The target was the phosphocarrier protein HPr from Actinomycetota, a small protein of the kind that relays phosphate during bacterial sugar uptake. The binding site lay mainly across its beta strands, taking in the N-terminal strand and the edge of a nearby helix. The binder was a nanobody, numbered here sequentially along its chain. All structures and binding outcomes below were predicted by computer, and none was measured in an assay.

Target sequence: MLEREVTLTNEVGLHARPAAVFSKAAGRFSADITIVKNDAEANAKSMLSVLKLDVRKGDRITVVASGEDEGRAIDELVTLIESL

Starting nanobody: QVQLVESGGGLVQTGGSLRLSCAASGRTDSIKAVGWFRQAPGKEREFVSSILWNGSKAFYANSVKGRFTISRDNAKNTVYLQMNSLKAEDTAVYYCAAITSTYWSSSKQEYYNYWGQGTQVTVSS

Backbone model:
Amino acid sequence: MLEREVTLTNEVGLHARPAAVFSKAAGRFSADITIVKNDAEANAKSMLSVLKLDVRKGDRITVVASGEDEGRAIDELVTLIESL
Amino acid sequence: QVQLVESGGGLVQTGGSLRLSCAASGRTDSIKAVGWFRQAPGKEREFVSSILWNGSKAFYANSVKGRFTISRDNAKNTVYLQMNSLKAEDTAVYYCAAITSTYWSSSKQEYYNYWGQGTQVTVSS
Repeated sequence: MLEREVTLTNEVGLHARPAAVFSKAAGRFSADITIVKNDAEANAKSMLSVLKLDVRKGDRITVVASGEDEGRAIDELVTLIESL
Repeated sequence: QVQLVESGGGLVQTGGSLRLSCAASGRTDSIKAVGWFRQAPGKEREFVSSILWNGSKAFYANSVKGRFTISRDNAKNTVYLQMNSLKAEDTAVYYCAAITSTYWSSSKQEYYNYWGQGTQVTVSS
């Protein structure tokens, strides 16, 4: 498994369209992918779960990927977050 | 710099329980994750469990799932490993370690920047 901390810098964080774009991209990987914010976590492949996590501008989150494509998943999803 | 001090090791019978503590000091604001590793005589050091420093997400080696629980006391900068249903195969020196990088694998010892001195756990029949 791989873990990476990333900070949201876009105005809406992982809400609205960014949440949909992110969860769809996560769904392309076979790895299990989790977003962790404080004591809460979300299945990155579930838009509803990502929205419930309430990730906003300035929040630090940890992306956790475990599976055959975990390296590619982490790299692509973190790049996506940083491009929002 | 981060300093880590383990405590709570000792001798225990098969089926017994033991609680290890890992007290962190120094630049604890830089810690991203804390892990437990163990090394039995003649074996390589292996991953046991890890926990995110700024959250409650925990990970376990398959050999300890359901028997061991890792937790963190935010107020004391301390991580605990509750070890239940101990087996002879759990006999080892247990090390706590900390990650301070922003990209890591908490199950792989090469990502850990700081290490404690270790505490001996011996499980006898």

At the start, the nanobody's CDR3 loop ran alongside the target's first strand, with Thr102 and Trp104 pairing backbone to backbone with target Glu5 and Glu3. In CDR2, Leu52 and Phe59 rested against the sheet. Binder Lys32 and Lys57 formed salt bridges with target Glu5 and Glu41. Each variant was compared with the reference, the best design up to that point.

## Variant 1: S106R

S106R made predicted binding much weaker. In CDR3, Ser106 had hydrogen-bonded to target Glu3 through both backbone and side chain. Arginine might seem a natural partner for glutamate, but no reliable bound structure emerged, perhaps because a long side chain could not reproduce that close fit.

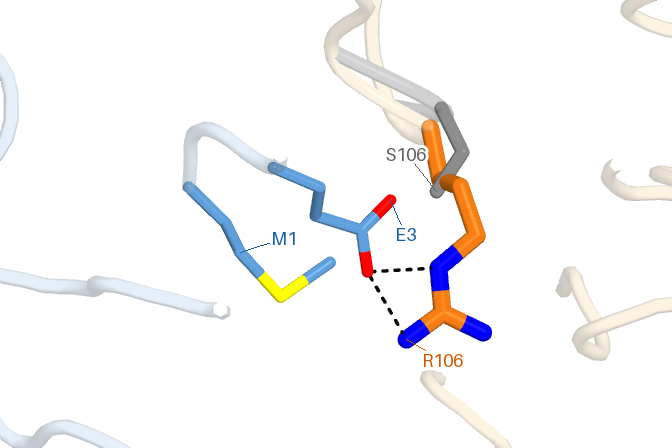
S106R near target Met1 and Glu3, with the old side chain in gray, the new one in orange and target residues in blue. Only one of the repeated predictions is pictured each time, with dashes for its possible hydrogen bonds; only those that persist from model to model count as bonds in the text.

## Variant 2: Y103F and S106G

Combining Y103F and S106G also gave far weaker predicted binding. Tyr103 had leaned on target Arg4 and Ile74. Each change removed a CDR3 hydroxyl, including the one that bonded to Glu3. The binder could not be placed with confidence, and the two effects could not be separated.

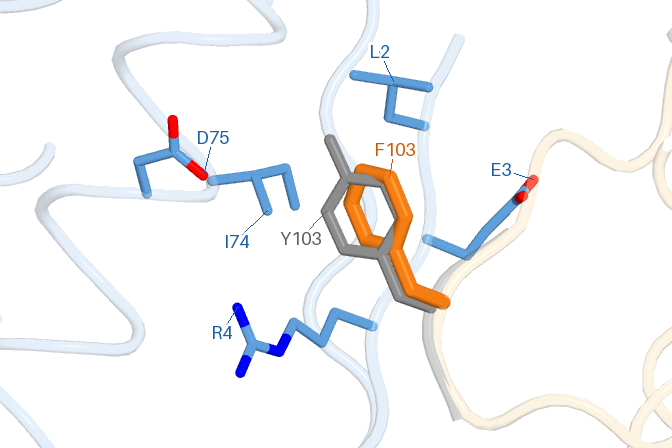
Y103F beside target Leu2, Arg4 and Ile74.

## Variant 3: L52F

With L52F, predicted binding was weaker. Leucine had sat against target Val36 and Thr62, and phenylalanine reached Glu3 and Val64 as well. However, binder Trp104 lost contact with target Arg4, suggesting that the larger ring disturbed the neighboring loop.

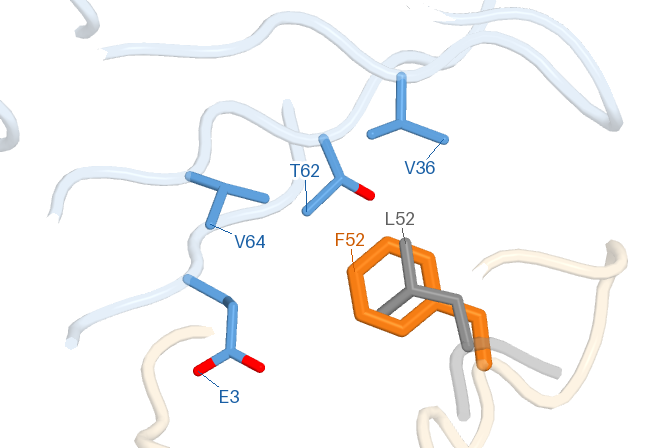
L52F among target Glu3, Val36, Thr62 and Val64.

## Variant 4: S107G

S107G left predicted binding essentially unchanged. This CDR3 serine had only grazed target Met1, and glycine made no lasting contact, so there was apparently little to lose. The starting design remained the reference.

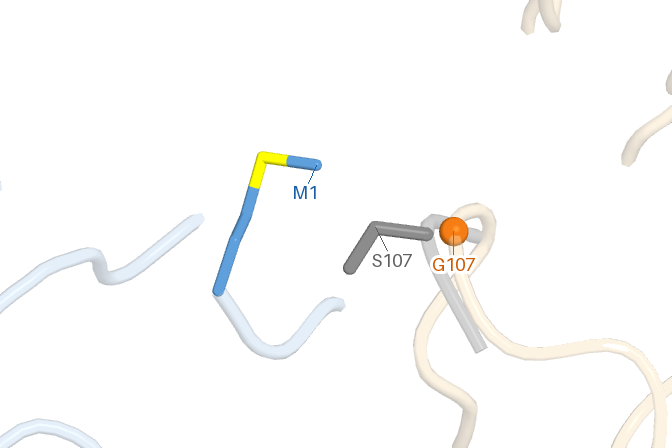
S107G near target Met1.

## Variant 5: S105R

Predicted binding became much stronger with S105R. Arginine kept serine's hydrogen bond to the backbone of target Met1, lay against Leu2 and formed a salt bridge with Glu70 on the helix. Its length and positive charge probably made that reach possible, outweighing a hydrogen bond lost between binder Trp104 and target Glu3. This variant became the reference.

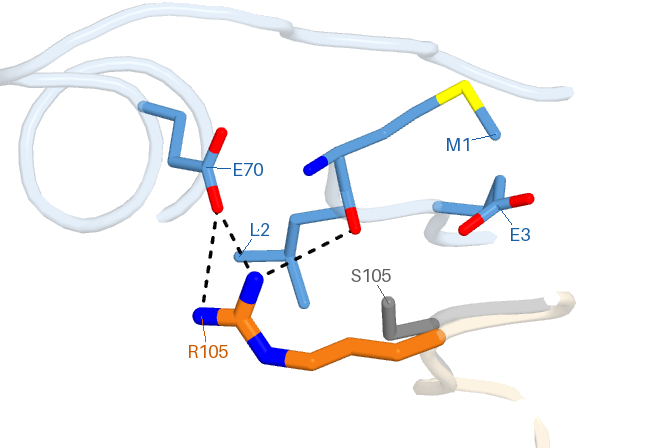
S105R with target Met1, Leu2, Glu3 and Glu70.

## Variant 6: W104F and N113H

Together, W104F and N113H gave stronger predicted binding. Phe104 preserved the backbone pairing and packing with target Glu3, but gave up tryptophan's contacts with Arg4, Glu5 and Thr62. Neither residue at CDR3 position 113 held any lasting contact with the target. The contacts did not explain the gain, and both changes were carried forward.

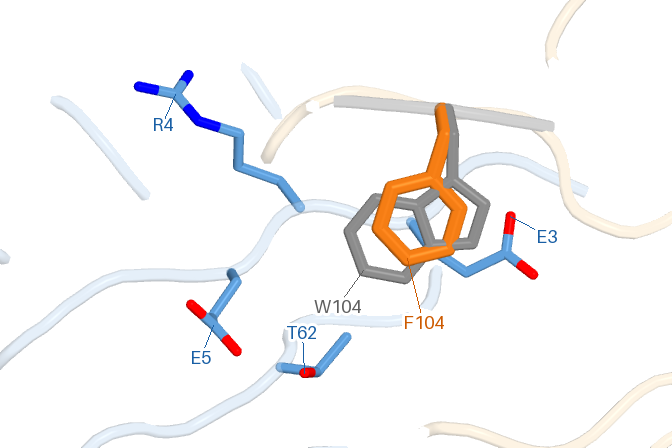
W104F beside target Glu3, Arg4, Glu5 and Thr62.

## Variant 7: R105S

The reversal R105S weakened predicted binding. Serine still bonded to the backbone of target Met1, but the Leu2 contact and Glu70 salt bridge disappeared. This supported the idea that arginine's extra reach mattered alongside Phe104 and His113 too.

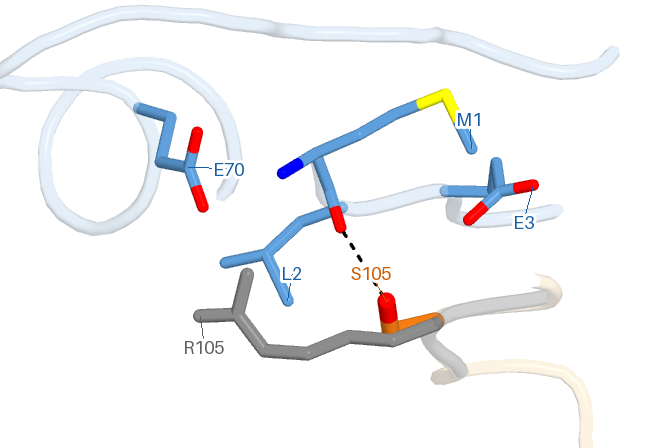
R105S with target Met1, Leu2 and Glu70.

## Variant 8: L52A and R105W

Predicted binding was far weaker for L52A with R105W. Alanine shortened the side chain that had covered target Val36 and Thr62, while tryptophan removed the charge that had paired with Glu70. No dependable complex was modelled, and either change could have been responsible.

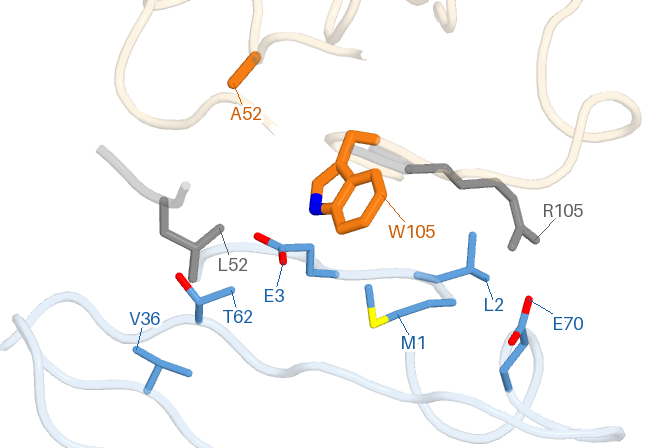
L52A and R105W with target Leu2, Val36, Thr62 and Glu70.

## Variant 9: S56D and R105N

The pair S56D and R105N led to much weaker predicted binding. In CDR2, Asp56 kept serine's backbone bond with target Asn38 and its contact with Asp39, though this put two acids together. Asn105 held on to Met1 but lost Leu2 and Glu70. Charge repulsion and the missing salt bridge may both have contributed.

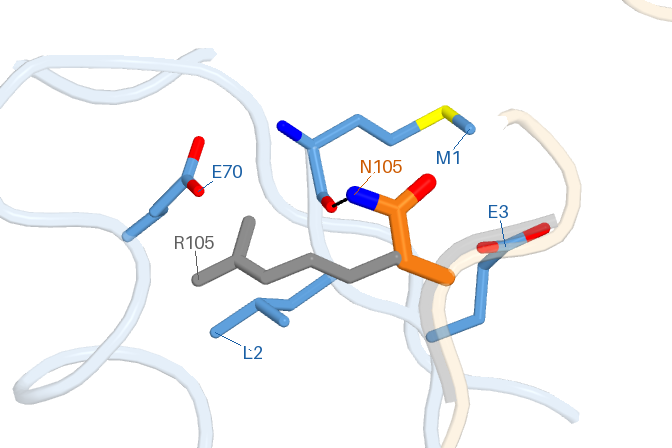
R105N with target Met1, Leu2 and Glu70.

## Variant 10: N54F and Y103L

N54F and Y103L strengthened predicted binding. In CDR2, Asn54 had hydrogen-bonded to the backbone of target Arg60, whereas Phe54 packed against that residue. Aromatic rings often suit arginine's long chain and flat, charged tip. Leu103 touched target Leu2 and Arg4, as Tyr103 had in the reference, while binder Thr102 stopped packing against Glu5. The gain belonged to the pair, and both changes entered the new reference.

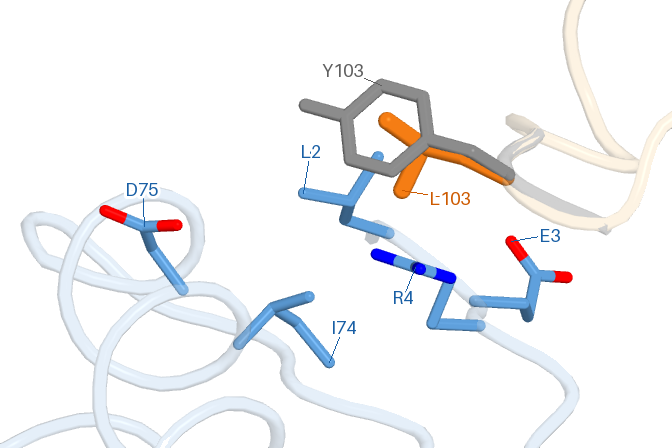
Y103L beside target Leu2, Arg4 and Ile74.

## Variant 11: F59Y and R105H

With F59Y and R105H, predicted binding was much weaker. Tyr59 stayed on target Met1 but traded Val64 for Glu3. His105 bonded to and rested on Met1, without arginine's contacts to Leu2 and Glu70. Elsewhere, binder Thr102 gained a hydrogen bond to Arg4, and binder Lys57 stopped packing against Glu41. The lost salt bridge at position 105 was a plausible cause, though tyrosine may have shared the blame.

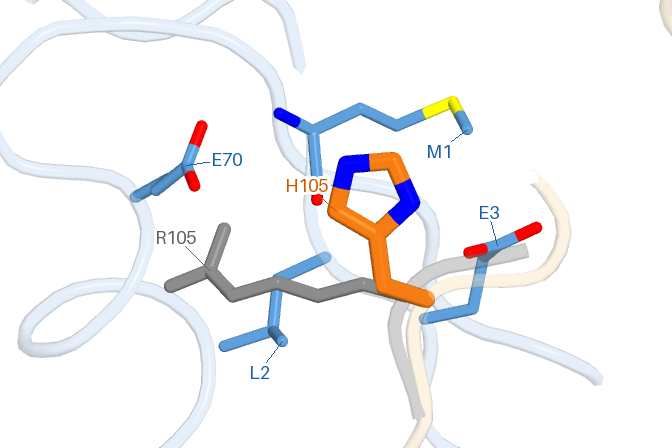
R105H with target Met1, Leu2 and Glu70.

## Variant 12: G55N

G55N sharply weakened predicted binding. This CDR2 glycine had only brushed target Val36, Asn38 and Asp39. Asparagine pressed against Val36 and Asn38 and hydrogen-bonded to Thr62, and binder Thr102 gained a bond to Arg4. But binder Ser56 lost its backbone bond with Asn38, and Leu52 came off Val36. Adding a side chain seemed to have displaced the loop.

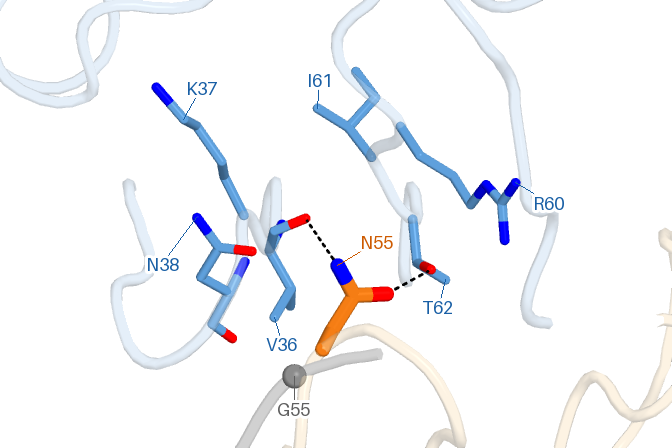
G55N among target Val36, Asn38 and Thr62.

## Variant 13: G55F and F59W

For G55F with F59W, predicted binding was far weaker. Phe55 touched target Val36, Lys37, Asn38, Arg60 and Ile61, while Trp59 kept phenylalanine's contacts with Met1 and Val64. The backbone bond between binder Ser56 and target Asn38 vanished again. That pointed to crowding at position 55, although it did not clear tryptophan.

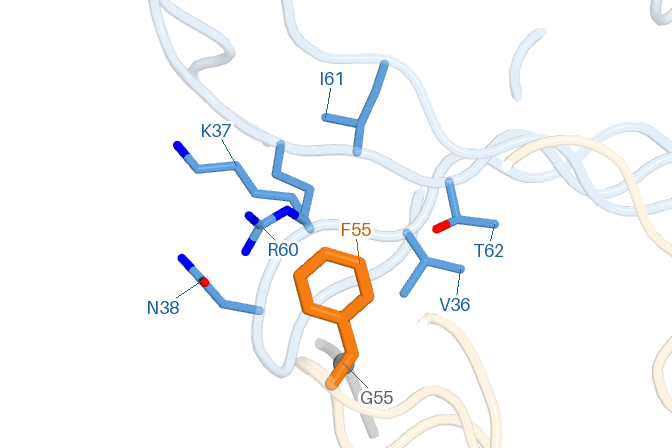
G55F among target Val36, Lys37, Asn38, Arg60 and Ile61.

## Variant 14: F59L and F104H

Much weaker predicted binding followed F59L and F104H. The two phenylalanines had covered target Met1 and Val64 from CDR2, and Glu3 from CDR3. With one replacement smaller and the other more polar, the binding arrangement became uncertain. Reduced hydrophobic packing was one possible reason.

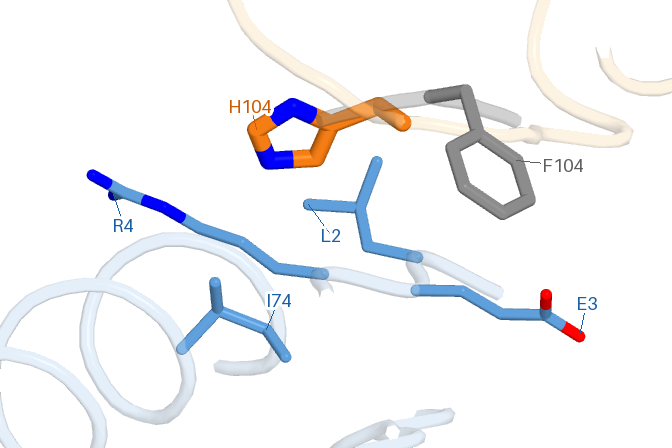
F104H beside target Leu2, Glu3 and Arg4.

## Variant 15: F54D

F54D made predicted binding far weaker. Aspartate lost the ring's contact with target Arg60 and, instead of forming a salt bridge there, sat near the like-charged Glu5. Binder Thr102 regained its packing on Glu5, but lost aromatic contact and charge repulsion probably counted for more.

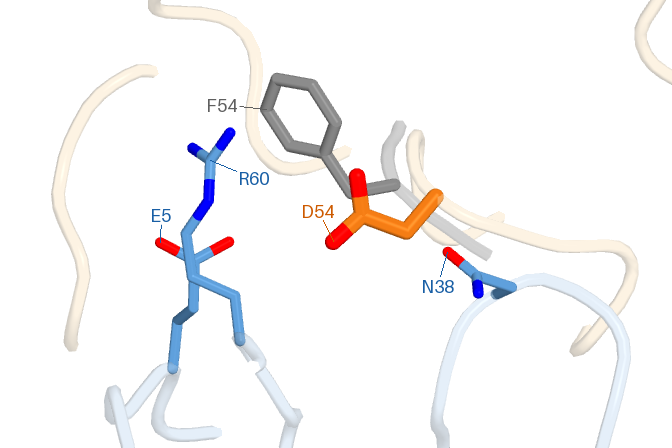
F54D with target Glu5, Asn38 and Arg60.

## Variant 16: F54Q and S106Y

Predicted binding was much weaker with F54Q and S106Y. Gln54 only skimmed target Glu5, Asn38 and Arg60. Tyr106 lay against Met1 and Glu3 and kept its backbone bond to Glu3, but lost the bond from serine's side chain. Both changes removed an interaction, so neither could be singled out.

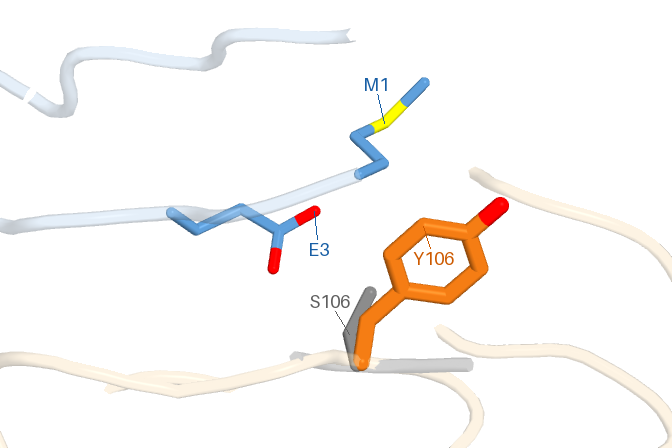
S106Y near target Met1 and Glu3.

## What the target wants

The best design was variant 10, carrying N54F, Y103L, W104F, S105R and N113H. Its interface was modelled with confidence, and its predicted binding was much stronger than the starting nanobody's.

Final nanobody: QVQLVESGGGLVQTGGSLRLSCAASGRTDSIKAVGWFRQAPGKEREFVSSILWFGSKAFYANSVKGRFTISRDNAKNTVYLQMNSLKAEDTAVYYCAAITSTLFRSSKQEYYHYWGQGTQVTVSS

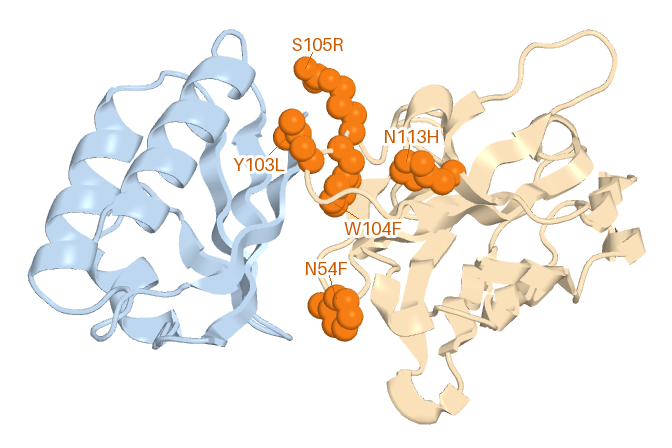
The final complex, with the target in pale blue, the binder in pale orange and side chains that differ from the start as orange spheres.

The predictions favored a CDR3 that paired its backbone with target Glu3 and Glu5, with Leu103 and Phe104 packed along that strand. The clearest side-chain preference was a long, positive arginine at binder position 105, reaching past Leu2 to Glu70. A small serine at 106 suited Glu3. Lys32 and Lys57 met the target's other interface glutamates, but were never varied.

In CDR2, the predictions favored a medium-sized leucine at 52 over target Val36 and Thr62, a phenylalanine at 54 against Arg60, and glycine at 55, which apparently left room for Ser56 to pair with Asn38. Phe59 covered Met1 and Val64, although its replacements were only tried alongside other changes. The things to avoid were extra bulk at 52, 55 or 106, an acid at 54, and loss of the arginine at 105. On this surface, new contacts did not improve predicted binding when they disrupted the way CDR2 already sat.